A tryptophan sits on a loop of an S-adenosylmethionine-dependent methyltransferase, beside a helical stretch that mixes greasy and acidic side chains. This patch is the target for a 64-residue minibinder that meets it with two helices. Every structure and outcome here comes from computation, not measurement.

Target sequence: MTVENPYFEEVAGGITVGANRDSWDDRAIEVLEQRMDLVQEYAWAIPNEEAIETIAEHAPVVEVGAGAGYWAWCVDQLGARIVATDPEPPRMDTYTDIITKTATEAIECAREIFVDGYTLFVCWPPYDDPMAADAVDAFEGDTLIYVGQGRCGCTADERLHRLLYEDWELTETVAIPTYLGFNDRLEVWSR

Starting binder: GIRLSREERRKLLRAFALAARRIYRSAKKIQRESGAVSQEFIEALDDFLRRETIQFIRKLNKLA

Backbone model:
């Protein structure tokens, strides 16, 4: 089954996956220059097939901070159970249904819905914003999927990175497409 | 504070990326033509320019 991923198709030739560095060529610069429009249309991070499959393998999944729901929409195409939540979803059309809740509200509700457990998913949480750390503190499960950058990057706050470093174990990484200069990846954390 | 439109931020980011490319390609040209620039220096320069691009994006976002 093929996942529709127009974001990946639109940025083709201007992104890097894994350790390969793109040259500073015209396409890479063009895609980087368009990034602010692309993230508004799709998502902050670019999913690929391997990332979508990895998330689906950990269903049921609850995504907090889902924005327009682009990642959840990709994962849903594989038939995996995923619920997308955001405290301020876009007013325009979204890629999938978005439940309007803060991260902690979503976690509280999900505990009652997914009595056998669920995976928490956080994609590209805002720089220096406590949302991701608050979600992880409230989350009682054992599996977290984090898409973003490490401790000196552009995603999440210091508290999240410290929580993961101190209390969780990194069990899986997946290379995903990145804009020039970025080094995002998908990480699966367990405890 | 000062705010920049989305189009102004895009233009500045492009200008920054083109400047970074010029610096990188100049170092590569010197390396190719004279060997005066080590591969270690080229790699360190590339890392630096990538980090500076991220910092520039952060600054632009604060001016949105």
């Amino acid at each position: 089954m093929t996942v529709e991923n127009p974001y990946f198709e639109e940025v083709a030739g201007g992104i890097t996956v894994g350790a390969n560095r793109d040259s500073w060529d015209d396409r890479a610069i063009e895609v980087l220059e368009q990034r602010m429009d692309l993230v508004q249309e799709y998502a902050w991070a670019i999913p690929n097939e391997e990332a979508i499959e990895t998330i689906a393998e950990h269903a049921p999944v609850v995504e907090v901070g889902a924005g327009a729901g682009y990642w959840a929409w990709c994962v849903d195409q594989l038939g995996a159970r995923i619920v997308a939540t955001d405290p301020e979803p876009p007013r325009m059309d979204t890629y999938t249904d978005i439940i309007t809740k803060t991260a902690t509200e979503a976690i509280e509700c999900a505990r009652e819905i997914f009595v056998d457990g669920y995976t928490l998913f956080v994609c590209w949480p805002p720089y220096d914003d406590p949302m991701a750390a608050d979600a992880v503190d409230a989350f009682e499960g054992d599996t977290l999927i984090y898409v973003g950058q490490g401790r000196c990057g552009c995603t999440a706050d210091e508290r999240l990175h410290r929580l993961l470093y101190e209390d969780w174990e990194l069990t899986e990484t997946v290379a995903i497409p990145t804009y020039l200069g970025f080094n995002d990846r998908l990480e699966v954390w367990s405890r | 504070g000062i705010r920049l439109s989305r189009e102004e931020r895009r233009k500045l980011l492009r200008a920054f990326a083109l400047a970074a490319r010029r610096i990188y390609r100049s170092a590569k040209k010197i390396q190719r033509e004279s060997g005066a620039v080590s591969q270690e220096f080229i790699e360190a320069l590339d890392d630096f320019l990538r980090r500076e691009t991220i910092q520039f994006i952060r600054k632009l976002n604060k001016l949105a």

The tryptophan is the target's W24, and the helical stretch includes its D26, I29, L32, E33, M36 and D37. Mutations are always in the binder, and each variant is compared with the incumbent, the best design so far.

Problem: In helix 2, binder R50 forms a salt bridge and a backbone hydrogen bond with target D22, and rests against target G181 and the like-charged R21. How would affinity compare if R50Y were the only change?

Solution: Predicted affinity is lower. The variant has no reliable pose, so we can only infer that a rigid ring suits this spot less than a flexible chain.

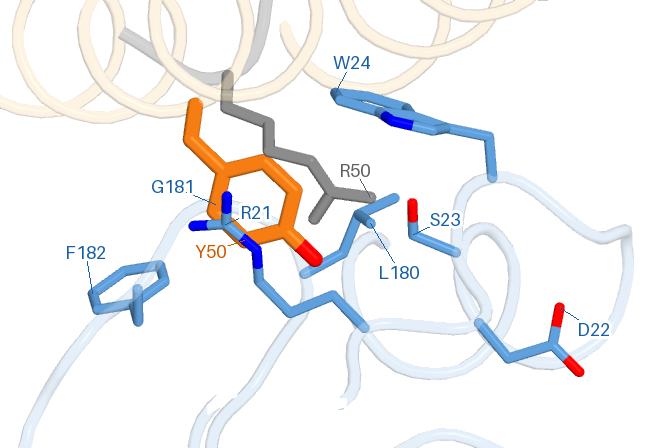
R50Y near target R21, D22 and G181, with the old side chain gray, the new one orange and target residues blue. These views use one predicted model apiece and draw its polar contacts as dashes; the discussion ignores those that don't recur across predictions.

Problem: Binder R14, in helix 1, lies against target E33 and pairs with its charge. Does R14Y give the target a stronger partner?

Solution: No, a weaker one is predicted, with no dependable placement. Tyrosine probably cannot replace a positive side chain beside this glutamate.

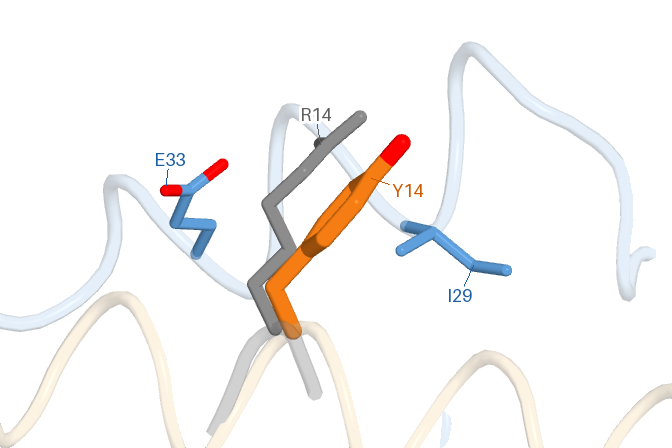
R14Y beside target I29 and E33.

Problem: Binder T53, in helix 2, only grazes target W24, L32 and L180. What affinity change is expected for T53Y?

Solution: A decrease is expected. The binder's position becomes uncertain, perhaps because the gap is too small for an aromatic ring.

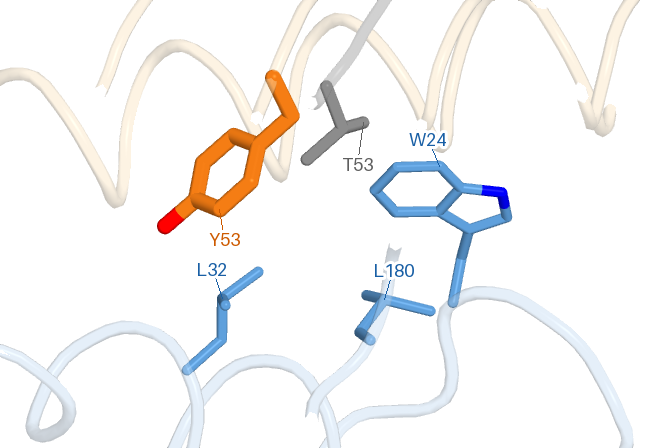
T53Y among target W24, L32 and L180.

Problem: Binder R14 pairs with target E33, while L18, a turn further along, brushes target I29. Would combining R14A and L18M improve our hit?

Solution: No, it is a predicted setback, without a trustworthy pose. Losing the salt bridge is a plausible cause, but this variant alone cannot separate the mutations.

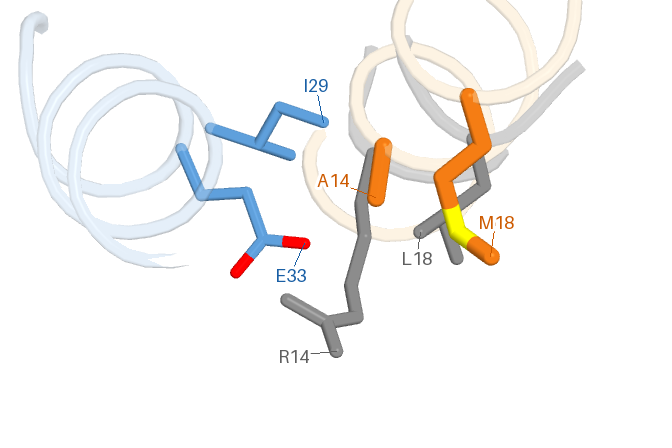
R14A and L18M near target I29 and E33.

Problem: Binder R21, in helix 1, lies on target W24 and I29, hydrogen-bonds to the W24 backbone and forms a salt bridge with D26. What is the expected effect of R21I?

Solution: It is expected to diminish binding sharply, and no convincing pose emerges. Isoleucine offers grease but no side-chain hydrogen bonds, likely leaving the target's backbone and D26 unsatisfied.

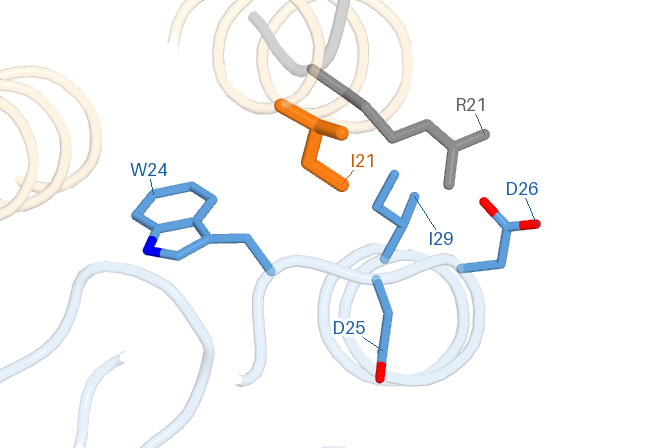
R21I beside target W24, D26 and I29.

Problem: Is a colleague right that R14A alone, trimming the binder arginine that pairs with target E33, binds more poorly than the incumbent?

Solution: Yes, the prediction agrees, and the placement is doubtful. Alanine has neither reach nor charge, and this mutation suffices to do harm without L18M.

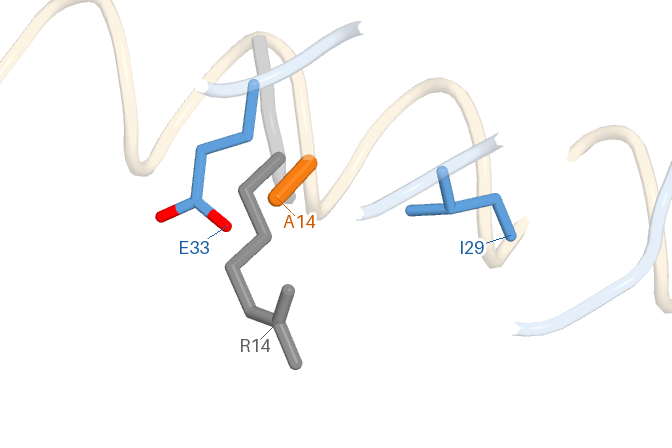
R14A near target I29 and E33.

Problem: Imagine R14K at that same binder position against target E33. How would affinity compare?

Solution: Predicted affinity is roughly unchanged. Lysine still lies against E33, though without a clear salt bridge. A long, positive side chain seems to be enough, whatever the exact pairing.

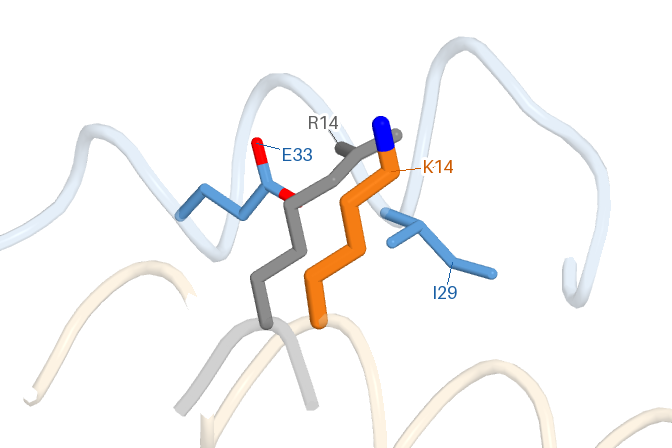
R14K alongside target I29 and E33.

Problem: Binder L13, in helix 1, rests on target L32. Does L13E make a stronger partner?

Solution: No, the modelled partner is weaker and has no settled pose. A carboxylate is probably unwelcome against a leucine, especially with acidic target E33 nearby.

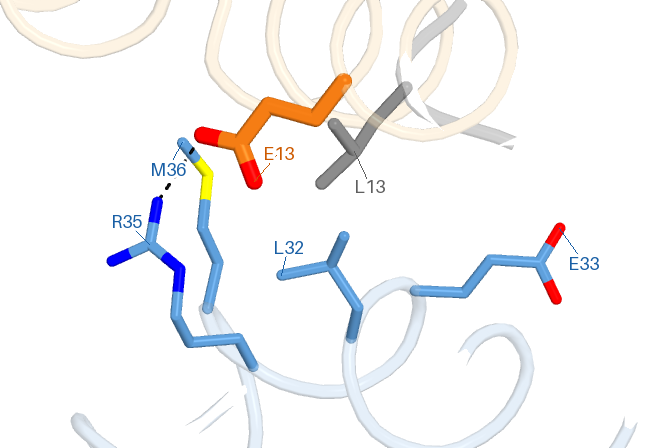
L13E near target L32, E33, R35 and M36.

Problem: Binder R21 reaches target W24, D26 and I29. What affinity change is expected for R21N?

Solution: The computed affinity decreases, and the pose is unreliable. Asparagine can hydrogen-bond, but may be too short to reach these partners.

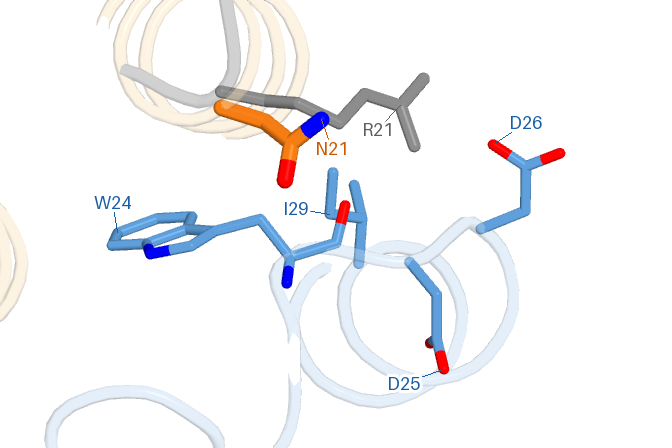
R21N near target W24, D26 and I29, with the variant laid onto the earlier design's pose.

Problem: Would R21Q, replacing the same binder arginine at target W24, D26 and I29, improve our hit?

Solution: Yes, a large improvement is predicted, and this variant becomes the incumbent. Glutamine keeps the packing on W24 and I29 and the bond to the W24 backbone, while a hydrogen bond to D26 replaces the salt bridge. One carbon longer than asparagine, it apparently has the necessary reach. Its edge over arginine is less obvious from the contacts, though a neutral amide may be cheaper to bury.

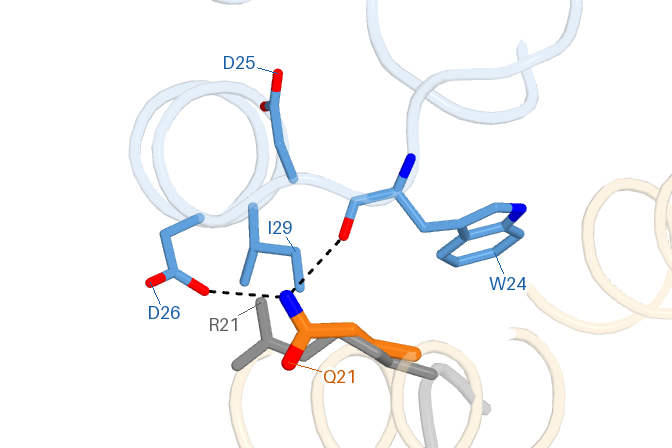
R21Q against target W24, D26 and I29.

Problem: On the new incumbent, binder D47 in helix 2 forms a salt bridge with the target's own R21. What should D47R do to binding?

Solution: It is expected to diminish binding. The arginine finds no lasting target contact, and neighboring binder D46 also loses its salt bridge to target R21. Repulsion between the arginines is a likely reason.

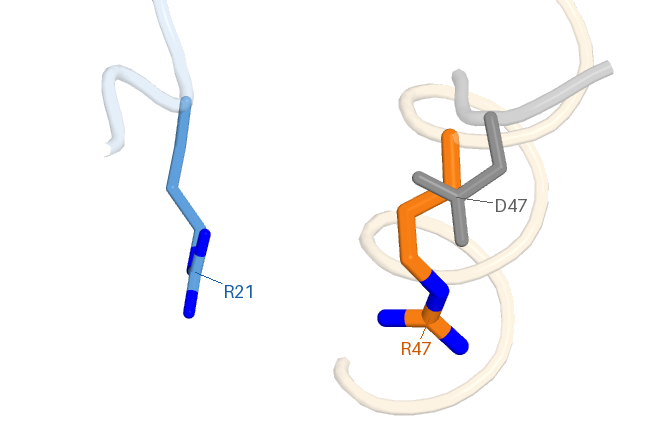
D47R near target R21.

Problem: Binder D46 pairs with target R21 and hydrogen-bonds to target W24. Is it true that D46W binds more poorly?

Solution: Yes, far more poorly in the prediction. The new tryptophan merely skims target N20, R21, S23 and W24. Its bulk seems to buy little packing in return for the lost polar contacts.

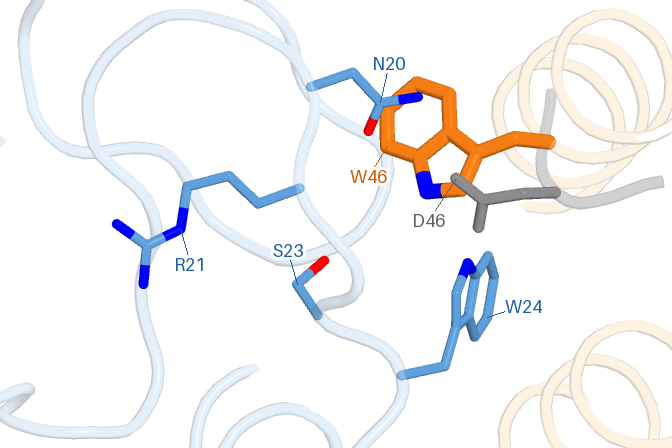
D46W beside target N20, R21, S23 and W24.

Problem: Binder E43, in helix 2, makes only glancing contact with target R21. How would affinity compare with E43N?

Solution: Predicted affinity is lower. The asparagine has no steady target contact. So small a change in contacts explains little, though a longer-range attraction to target R21 may be lost.

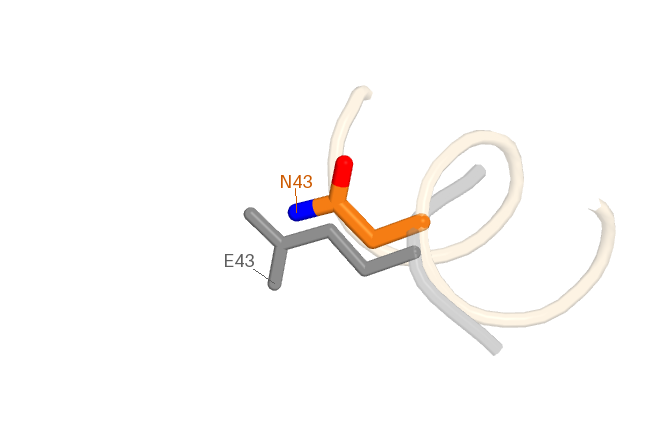
E43N, with no target residue close enough to be drawn.

Problem: With Q21 in the binder, its R50 now just leans on target G181. Does R50Y give a stronger partner in this setting?

Solution: No, a much weaker one is predicted, again without a credible pose. There is no salt bridge to D22 to lose this time, which suggests that tyrosine itself fits badly.

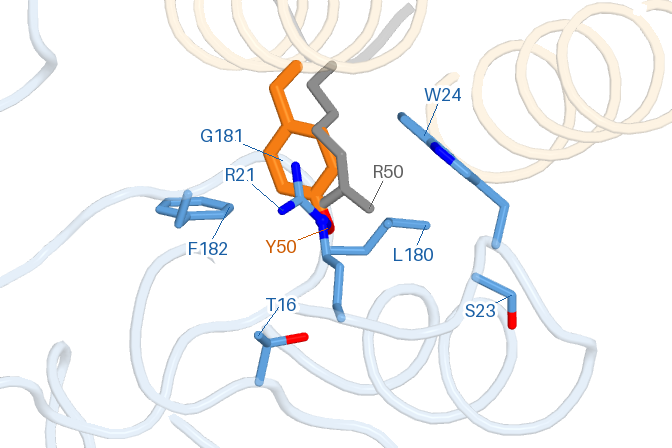
R50Y near target R21, W24, G181 and F182.

Problem: Binder A17, in helix 1, sits against target I29. What affinity change is expected for A17L?

Solution: An increase is expected, and the incumbent now carries R21Q and A17L. Leucine reaches both I29 and L32, probably filling hydrophobic space that alanine leaves empty. Contacts around it adjust: binder I57 gains target L32 as binder L13 loses it, and binder R10 trades packing on target E33 for a hydrogen bond to its backbone.

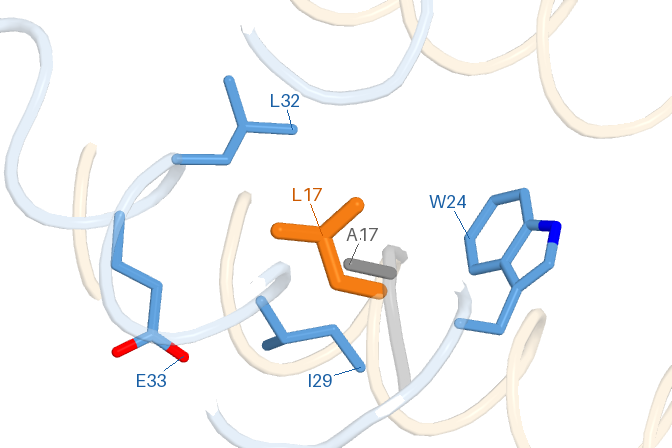
A17L among target W24, I29, L32 and E33.

Problem: In this incumbent, binder D46 hydrogen-bonds to target W24, and binder R50 leans on target G181. Would D46N together with R50M improve our hit?

Solution: Yes, the pair is a predicted improvement, and both mutations are carried forward. N46 hydrogen-bonds to target S23 and W24, while M50 nestles against S23, W24, L32 and F182. The pose shifts, bringing binder R51 to target Y127 and binder L13 to target M36, while binder R10, I54 and I57 lose their respective contacts with the target's E33 backbone, G181 and L32. Flexible methionine plausibly fits where tyrosine cannot, but neither mutation is tested alone, so the credit belongs to the pair.

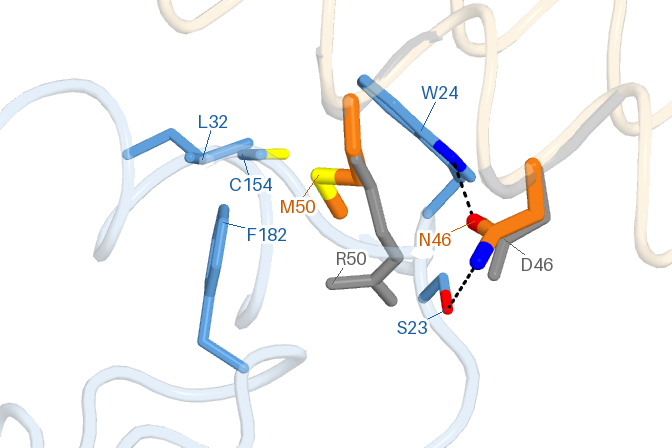
R50M and D46N near target S23, W24, L32 and F182, with the old binder laid onto the new pose.

Problem: Binder R10 now only brushes target E33, M36 and D37, and binder T53 rests on target L32. What is the expected effect of R10K with T53A?

Solution: Essentially none is expected, and the incumbent stays. K10 settles on M36, A53 just grazes target W24, and a salt bridge between binder R25 and target D26 disappears. Both positions may tolerate modest changes, or a gain may cancel a loss.

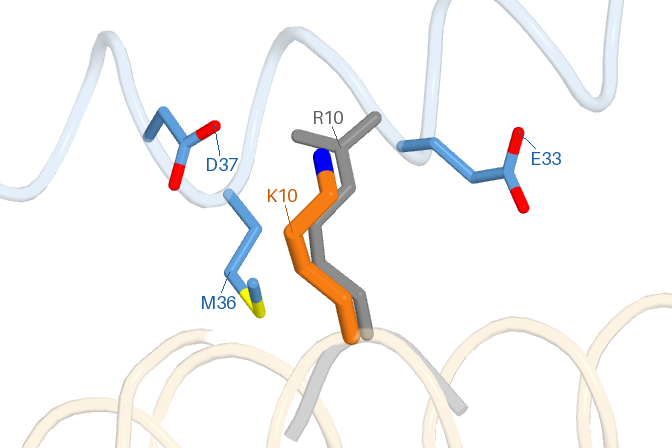
R10K near target E33, M36 and D37.

Problem: Binder L12, in helix 1, has no steady target contact, while binder Q21 lies on target W24 and I29 and hydrogen-bonds to D26 and the W24 backbone. Does L12K with Q21R bind more poorly than the incumbent?

Solution: Yes, predicted binding is far poorer. K12 stays clear of the target, and the arginine restores the salt bridge to D26. However, the pose shifts: despite some new contacts, binder R9 and L13 leave target M36, and binder R25 loses D26. The earlier gain from R21Q makes the reversal the likelier cause, though L12K may contribute.

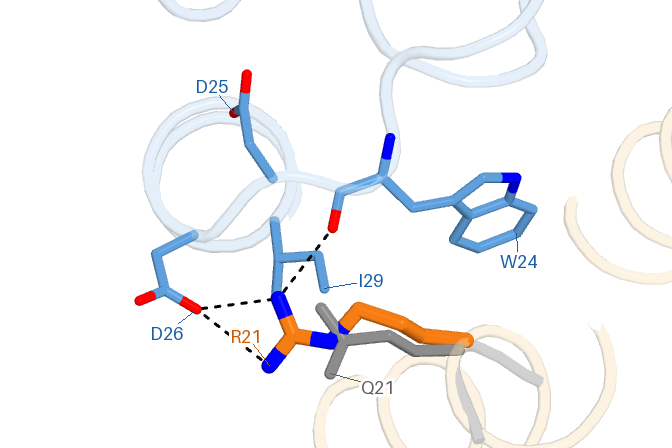
Q21R beside target W24, D26 and I29, with the old binder laid onto the new pose.

The best design overall carries A17L, R21Q, D46N and R50M. It is predicted to bind far better than the starting design, with a confidently modelled interface.

Final binder: GIRLSREERRKLLRAFLLAAQRIYRSAKKIQRESGAVSQEFIEALNDFLMRETIQFIRKLNKLA

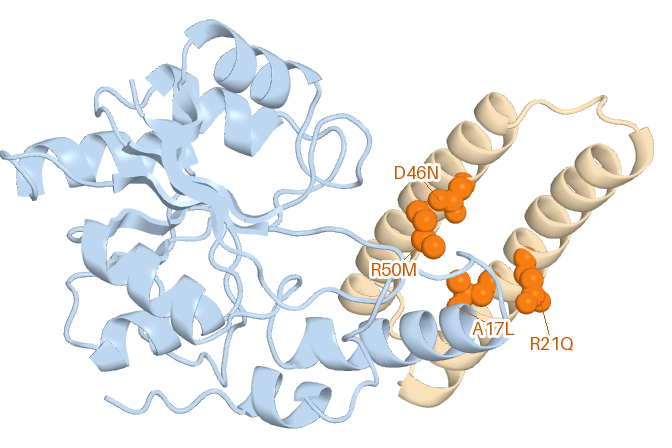
The final complex, with the target pale blue, the binder pale orange and side chains that differ from the start as orange spheres.

So what does this target want? The predictions favor surrounding its W24, which in the final design meets binder L17, A20, Q21, Y24, N46, L49 and M50. The clearest preference is for glutamine at binder position 21, a neutral side chain that reaches both target D26 and the W24 backbone. Asparagine at 46 and methionine at 50 are favored as a pair.

They also favor hydrophobic side chains along the target's greasy surface: leucine at binder 17 for I29 and L32, and leucine at 13, which ends up on M36. Binder I54 and I57 extend the packing to target W44, with R51 and R58 bonding to nearby loops, though these positions go untested. Among the charges, the predictions favor arginine or lysine at binder 14, facing target E33, and keeping the acids at 43 and 47.

The changes to avoid, by the same predictions, are large aromatics at binder 14, 46, 50 and 53, alanine at 14, an acid at 13, and isoleucine, asparagine or a return to arginine at 21.